Interviewer: The target is a bacterial oxidoreductase of the short-chain dehydrogenase/reductase family.

Target sequence: MKSRDNKYTVITGSSSGIGYATAIAFAKRDKNLIVITRRKEKLEALKQEIASINANVEVVIKVCDLSSATNAHSLFDDLENYFIETWINNAGFGHYGSVKDQDLDKIETMLHLNIEALTILSTRYVSKY

Starting minibinder sequence: SPEPEPGIAPVTLTFRFREGGVTVEERPLTPLDDLDRENAAAIARAAEAALRRDYSPGAVVTHPVTVLRRRPRRR

Folding the sequences together gives this model.
């Protein structure tokens, strides 16, 4: 018996908040997942929850700190043998709070760091296909 | 031509949560196909559920998500 679907959806920032909920939503749509974060323990919980919801979905865990350009390249090399249909770049954390309490410098710093990793991964993803 | 090109199609989604729900802005560089719209809808619903659980109606949250997808060749 061959795999039901050899296509994968990559989700960065998948250990909490919107990223976690997105992983659950895509698993319910029968999408195999590659989930990437620095926090392995939260991804083990995610994988367990998905197994109880949809046993047909494969969840591949990649523990990676994407604040480093070297790590972003190594991660992409590690993914070379997967057919990636969809890549979801979800910021490592969302900014949650009231408008008058928002720290724009913190938001800009977060986006700057994520843009570097996004640029590397997006460029390599586009170049591969 | 409005017909989608093969290759990678980026979509940027921004979620704004406030009283009454979550608003999503889509900023595609190319026309969306059905799978792009299904993916965006799934992410938007997941975001709304996550944010509604964790925040009161007075909050405003901005959360960008970038989606890249391989488009099939025509035919």
């Amino acid at each position: 018996m061959k795999s039901r679907d050899n296509k994968y959806t990559v989700i960065t920032g998948s250990s909490s908040g919107i990223g976690y909920a997105t992983a659950i939503a895509f698993a319910k749509r029968d999408k195999n997942l590659i989930v990437i974060t620095r926090r392995k323990e939260k991804l083990e919980a995610l994988k367990q929850e998905i197994a109880s919801i949809n046993a047909n979905v494969e969840v591949v865990i990649k523990v990676c700190d994407l604040s480093s350009a070297t790590n972003a390249h190594s991660l992409f090399d590690d993914l070379e043998n997967y057919f990636i249909e969809t890549w979801i770049n979800n910021a490592g954390f969302g900014h949650y709070g009231s408008v008058k309490d928002q720290d724009l410098d913190k938001i800009e710093t977060m986006l700057h760091l994520n843009i570097e990793a996004l640029t590397i991964l997006s460029t390599r993803y586009v170049s591969k296909y | 031509s409005p017909e989608p090109e093969p290759g990678i199609a980026p979509v940027t989604l921004t979620f704004r949560f406030r009283e009454g729900g979550v608003t999503v802005e889509e900023r595609p560089l190319t026309p969306l196909d059905d799978l792009d719209r299904e993916n965006a809808a799934a992410i938007a619903r997941a975001a709304e559920a996550a944010l509604r659980r964790d925040y009161s109606p007075g909050a405003v949250v901005t959360h960008p998500v970038t989606v890249l997808r391989r488009r099939p060749r025509r035919r």

Designer: All the structures and binding outcomes here are computed predictions, not measurements.

Interviewer: Is it true that V65Y in the binder would leave binding unaffected?

Designer: No, predicted binding drops. V65, on the binder's third strand, just brushes target I88, N89 and N90. Tyrosine keeps only the light contacts with N89 and N90. Elsewhere, binder L68 gains side-chain contact with target W87, while binder I8 loses target Y125. The larger ring seems to find nothing useful to fill, so the starting design remains the current lead.

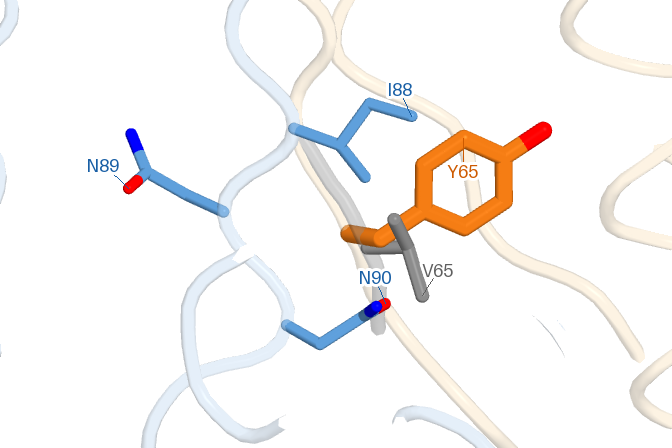
Binder substitution V65Y, with the old side chain in gray, the new one in orange, and target I88, N89 and N90 in blue. The close-ups each come from a single predicted structure, whose polar contacts are dashed; the text counts only contacts that most of the models share.

Interviewer: Is L29E an upgrade?

Designer: Yes, a predicted upgrade. This binder loop position makes no stable target contact as either leucine or glutamate. A backbone hydrogen bond appears between binder V60 and target Y96, but the contacts don't establish a cause. A charged side chain may simply suit the loop better than a greasy one. This variant becomes the current lead.

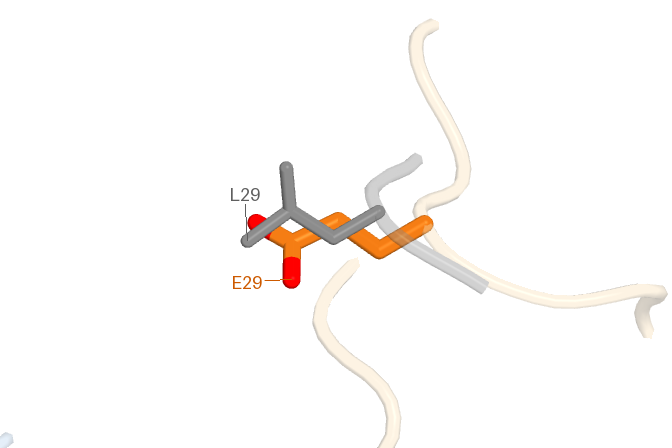
Binder substitution L29E, with no target residue near enough to show.

Interviewer: Does L51F push affinity up or down?

Designer: Down, in the prediction. L51, on the binder's helix, rests against target I18, whereas phenylalanine finds no lasting partner. Binder F17 picks up I18, but binder Y55 loses target H95, and binder V60 loses its bond to target Y96. A rigid ring probably fits here less well than leucine does. The current lead keeps L51.

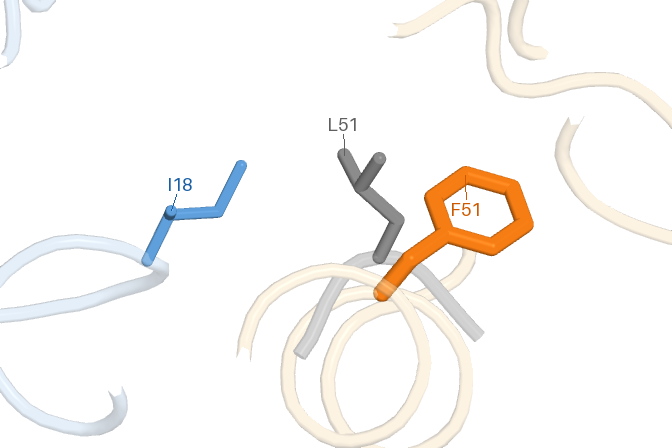
Binder substitution L51F beside target I18.

Interviewer: Choose one label for L68T: beneficial, detrimental or neutral.

Designer: Detrimental, with a large predicted loss. L68, on the binder's third strand, forms a backbone hydrogen bond with target W87 and nestles against W87, S122 and Y125. Threonine preserves the bond, but of the packing contacts only Y125 survives. That suggests backbone pairing is not enough, and this patch needs a larger, more hydrophobic side chain. L68 stays.

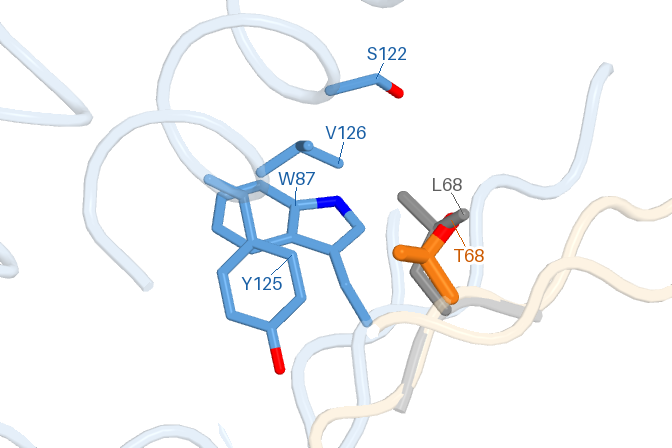
Binder substitution L68T with target W87, S122, Y125 and V126.

Interviewer: Does V67L leave binding unchanged?

Designer: No, computed binding goes down. V67, on the same strand, lightly touches target T86, W87 and I88. Leucine sits more firmly against I88, and binder R70 gains a backbone hydrogen bond to target Y125, while the bond from binder V60 to target Y96 disappears. These mixed changes don't clearly explain the drop. The current lead keeps valine.

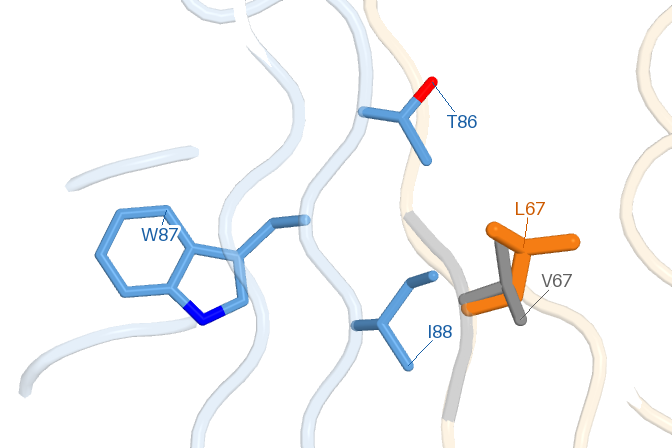
Binder substitution V67L alongside target T86, W87 and I88.

Interviewer: Is it true that L51M, V65A and R69V together would have no effect on binding?

Designer: No, predicted binding drops a long way, and the binder shifts on the target. Methionine keeps the helix's contact with target I18. On the third strand, A65 trades light contacts for a backbone hydrogen bond with target A91, and position 69 leaves target E85 to pair with W87 and lie against Y125. Since W87 pairs with binder L68 in the current lead, the strand appears to have slipped. Binder I8 also loses target Y125 and V126. No single substitution can be blamed, and none is kept.

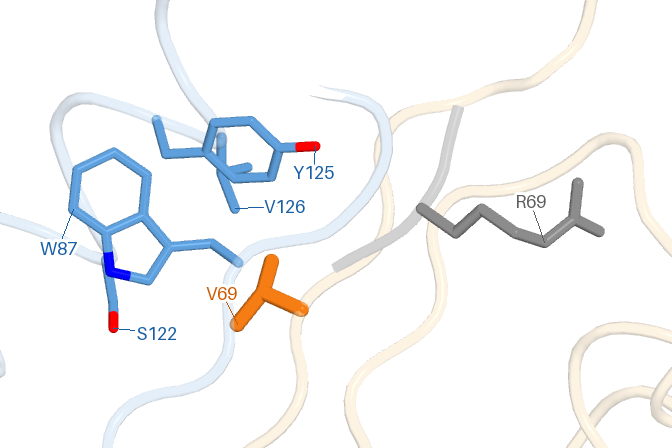
Binder substitution R69V, with the old binder laid onto the new pose, near target W87, S122, Y125 and V126.

Interviewer: Are I8V, L68R and R70E together an upgrade?

Designer: No, a large predicted downgrade, and the variant has no reliable placement on the target. In the current lead, binder I8 on the first strand covers target Y125, V126 and Y129, binder L68 sits against target W87, S122 and Y125, and binder R70 on the third strand lies along target F83, E85 and Y129. Shrinking one hydrophobic group, charging another and putting a negative charge beside E85 could each hurt, but their effects can't be separated. All are dropped.

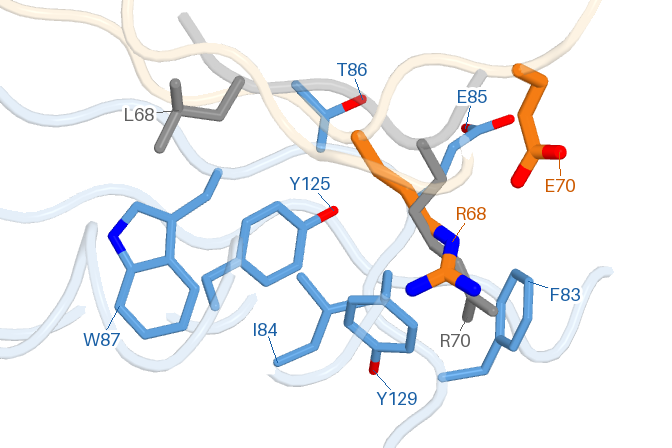
Binder substitutions L68R and R70E laid onto the earlier design's pose, with target residues including F83, E85, W87, Y125 and Y129.

Interviewer: Does E38K move affinity up or down?

Designer: Down, as modelled. E38, on the binder's helix, forms a salt bridge with target R29. Lysine only grazes that arginine, and binder V60 loses its bond to target Y96. The likely cause is the exchange of an attractive charge pair for two positive charges. E38 is retained.

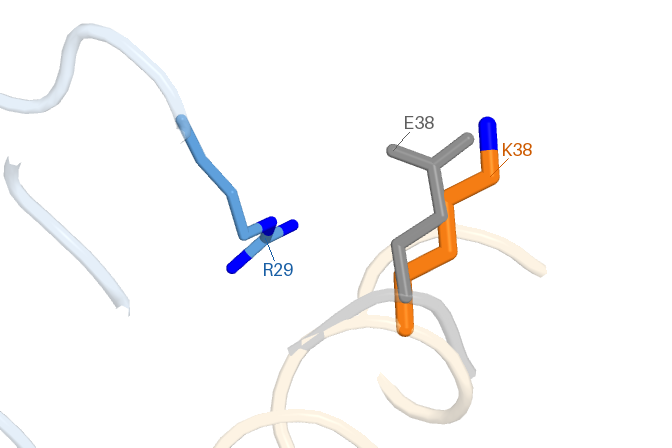
Binder substitution E38K next to target R29.

Interviewer: Which label fits L35V, I43M and R70W: beneficial, detrimental or neutral?

Designer: Strongly detrimental, by prediction. On the binder's helix, position 35 loses faint contacts with target R29, K31 and E85, while methionine at 43 still meets target F26 and I88. Tryptophan at 70 keeps target F83, Y129 and the backbone bond to E85, but no longer packs against E85. Binder Y55 and V60 lose target H95 and Y96. So much survives that the contacts don't account for the size of the loss. The current lead stands.

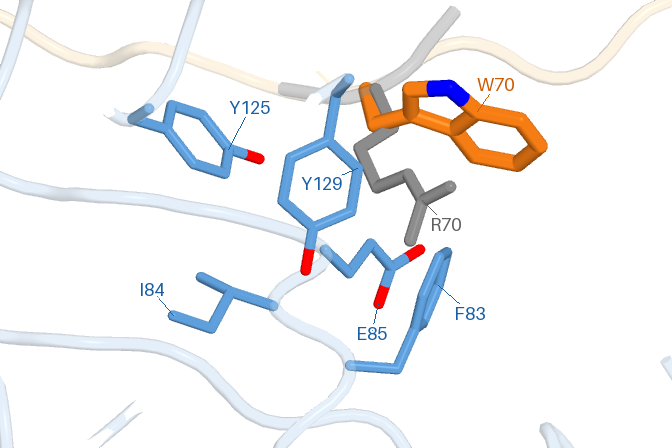
Binder substitution R70W with target F83, I84, E85, Y125 and Y129.

Interviewer: Do L35F, A46S and H63R leave binding unchanged?

Designer: No, predicted binding falls sharply, with no dependable bound arrangement. Beforehand, binder L35 skims target R29, K31 and E85, and binder A46 on the helix meets target A21. Binder H63, on the third strand, rests on target I18 and hydrogen-bonds to the backbone of target A91. Added bulk, polarity or charge might disturb these fits, but the culprit is unclear. None is kept.

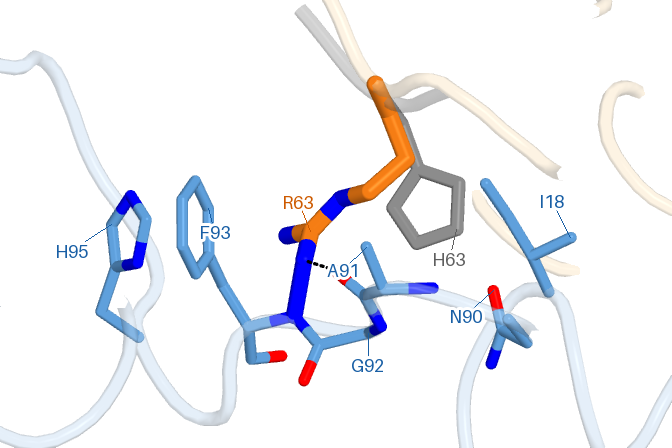
Binder substitution H63R with target I18, N90, A91, G92, F93 and H95.

Interviewer: Is it true that A9S, P10R and G21Q would leave binding unaffected?

Designer: No, predicted binding rises. Positions 9 and 10 lie on the binder's first strand and 21 on its second, all without stable target contacts. Afterwards, only R10 reaches the target, just brushing S122. Binder R70 gains a backbone hydrogen bond to target Y125 but loses its packing against E85, and binder Y55 and V60 lose target H95 and Y96. The benefit may lie in the binder's own fold, since proline and glycine generally suit strands poorly, though no substitution is isolated. All three join L29E in the current lead.

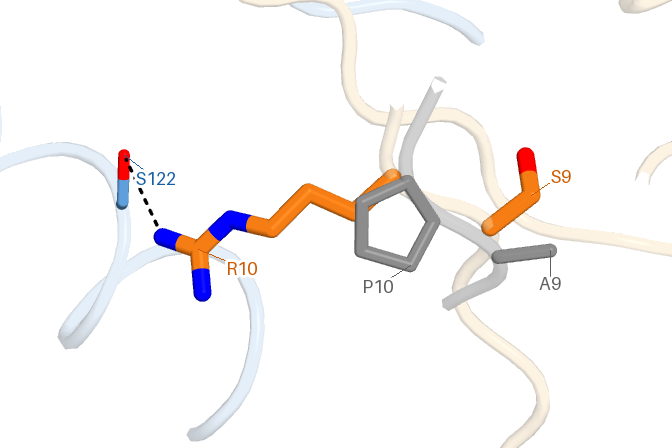
Binder substitutions P10R and A9S near target S122.

Interviewer: Is H63Y an upgrade?

Designer: No, more of a predicted sidegrade. Binder H63 now touches target I18 and G94 and hydrogen-bonds to N90. Tyrosine gives up the hydrogen bonding and lies against I18 and N90, while binder P64 loses target F93. Packing by the larger ring may offset those losses. Histidine stays.

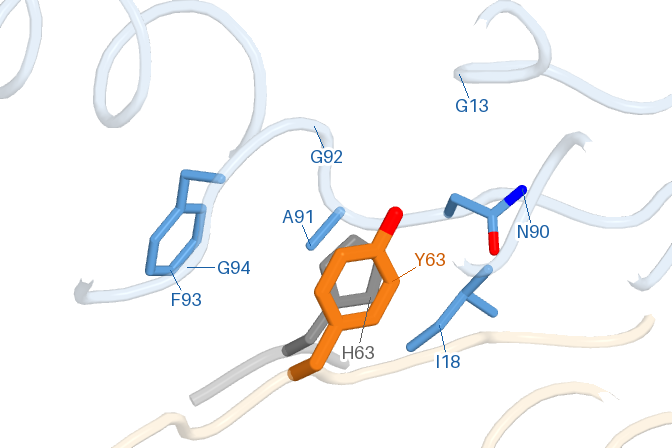
Binder substitution H63Y with target residues including I18, N90, F93 and G94.

Interviewer: Do N39L, P64V and L68F push affinity up or down?

Designer: Neither direction, the prediction suggests. Leucine at 39, on the binder's helix, keeps target F26 but loses the hydrogen bond to R29. On the third strand, position 64 exchanges contact with target F93 for a backbone bond to A91, plausibly because valine has the amide hydrogen that proline lacks. Phenylalanine at 68 retains the backbone bond to target W87 and covers S122, Y125 and V126. Gains and losses could be cancelling, and the variant is not adopted.

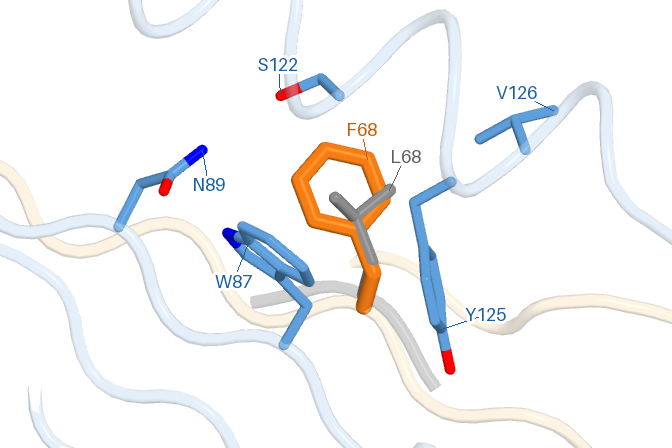
Binder substitution L68F with target W87, N89, S122, Y125 and V126.

Interviewer: Is D54V beneficial, detrimental or neutral?

Designer: Neutral, as computed. D54, on the binder's helix, only grazes target G17, and valine makes no lasting contact. There seems to be little to lose here. The current lead keeps aspartate.

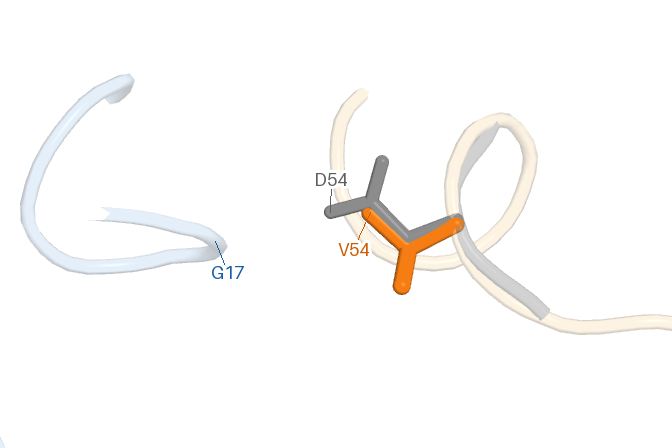
Binder substitution D54V near target G17.

Interviewer: Does V61L leave binding unchanged?

Designer: Yes, predicted binding is about the same. V61, on the binder's third strand, lightly touches target G94, while the longer leucine reaches Y96. That contact brings no evident benefit, so valine stays.

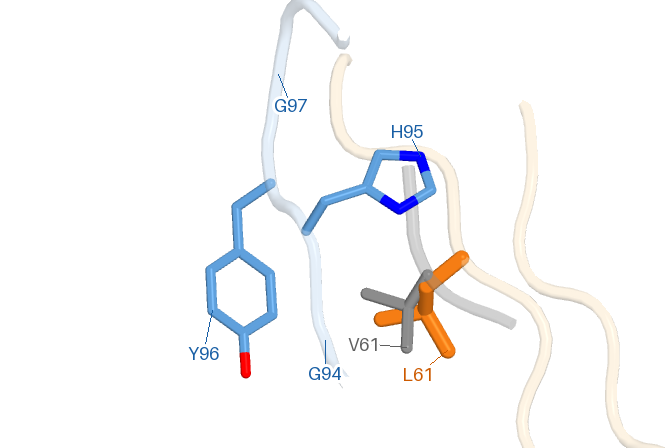
Binder substitution V61L with target G94, H95, Y96 and G97.

Interviewer: Is it true that P6W would leave binding unaffected?

Designer: Yes, essentially unaffected in the prediction. P6 sits in a binder loop with no stable target contact, and tryptophan only skims target Y129, probably too lightly to matter. It is not carried forward.

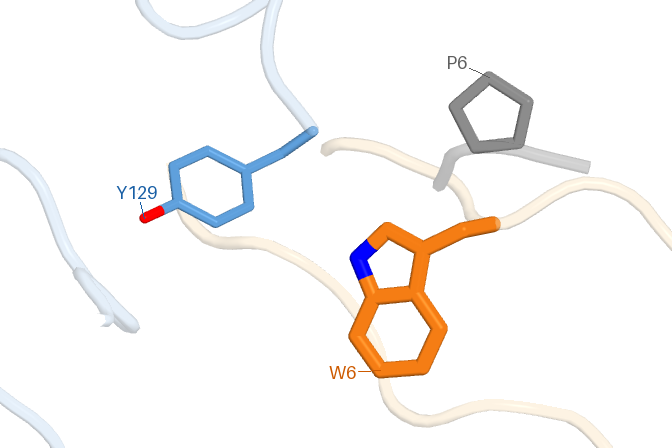
Binder substitution P6W near target Y129.

Interviewer: Which design is best overall?

Designer: The one carrying A9S, P10R, G21Q and L29E, which is predicted to bind far better than the start, with a confidently modelled interface.

Final sequence: SPEPEPGISRVTLTFRFREGQVTVEERPETPLDDLDRENAAAIARAAEAALRRDYSPGAVVTHPVTVLRRRPRRR

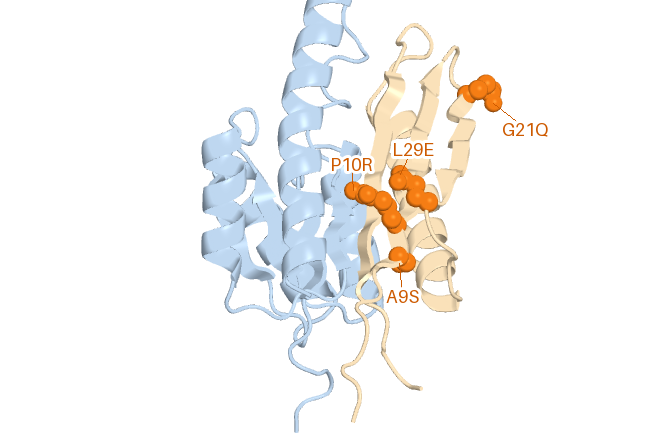
The final complex, with the target in pale blue, the binder in pale orange and side chains that differ from the start as orange spheres.

Interviewer: What does this target want from a binder?

Designer: The predictions favor a strand that pairs backbone to backbone, with binder T66, L68 and R70 opposite target N89, W87 and E85. Position 68 appears to need a substantial hydrophobic side chain, working with binder I8 around target Y125, while the long R70 lies against target F83 and Y129. At binder 63, either histidine or tyrosine serves against target I18.

On the binder's helix, they favor a negative charge at 38 for target R29, and they retain N39 and the hydrophobic I43 against target F26. Small alanines at 46, 47 and 50, together with leucine at 51, cover target G17, I18 and A21.

They disfavor aromatic bulk at binder 51 or 65, leucine at 67, threonine at 68 and charge reversal at 38. The predicted gains come from keeping the main interface residues and placing polar side chains in the loop and strands around them.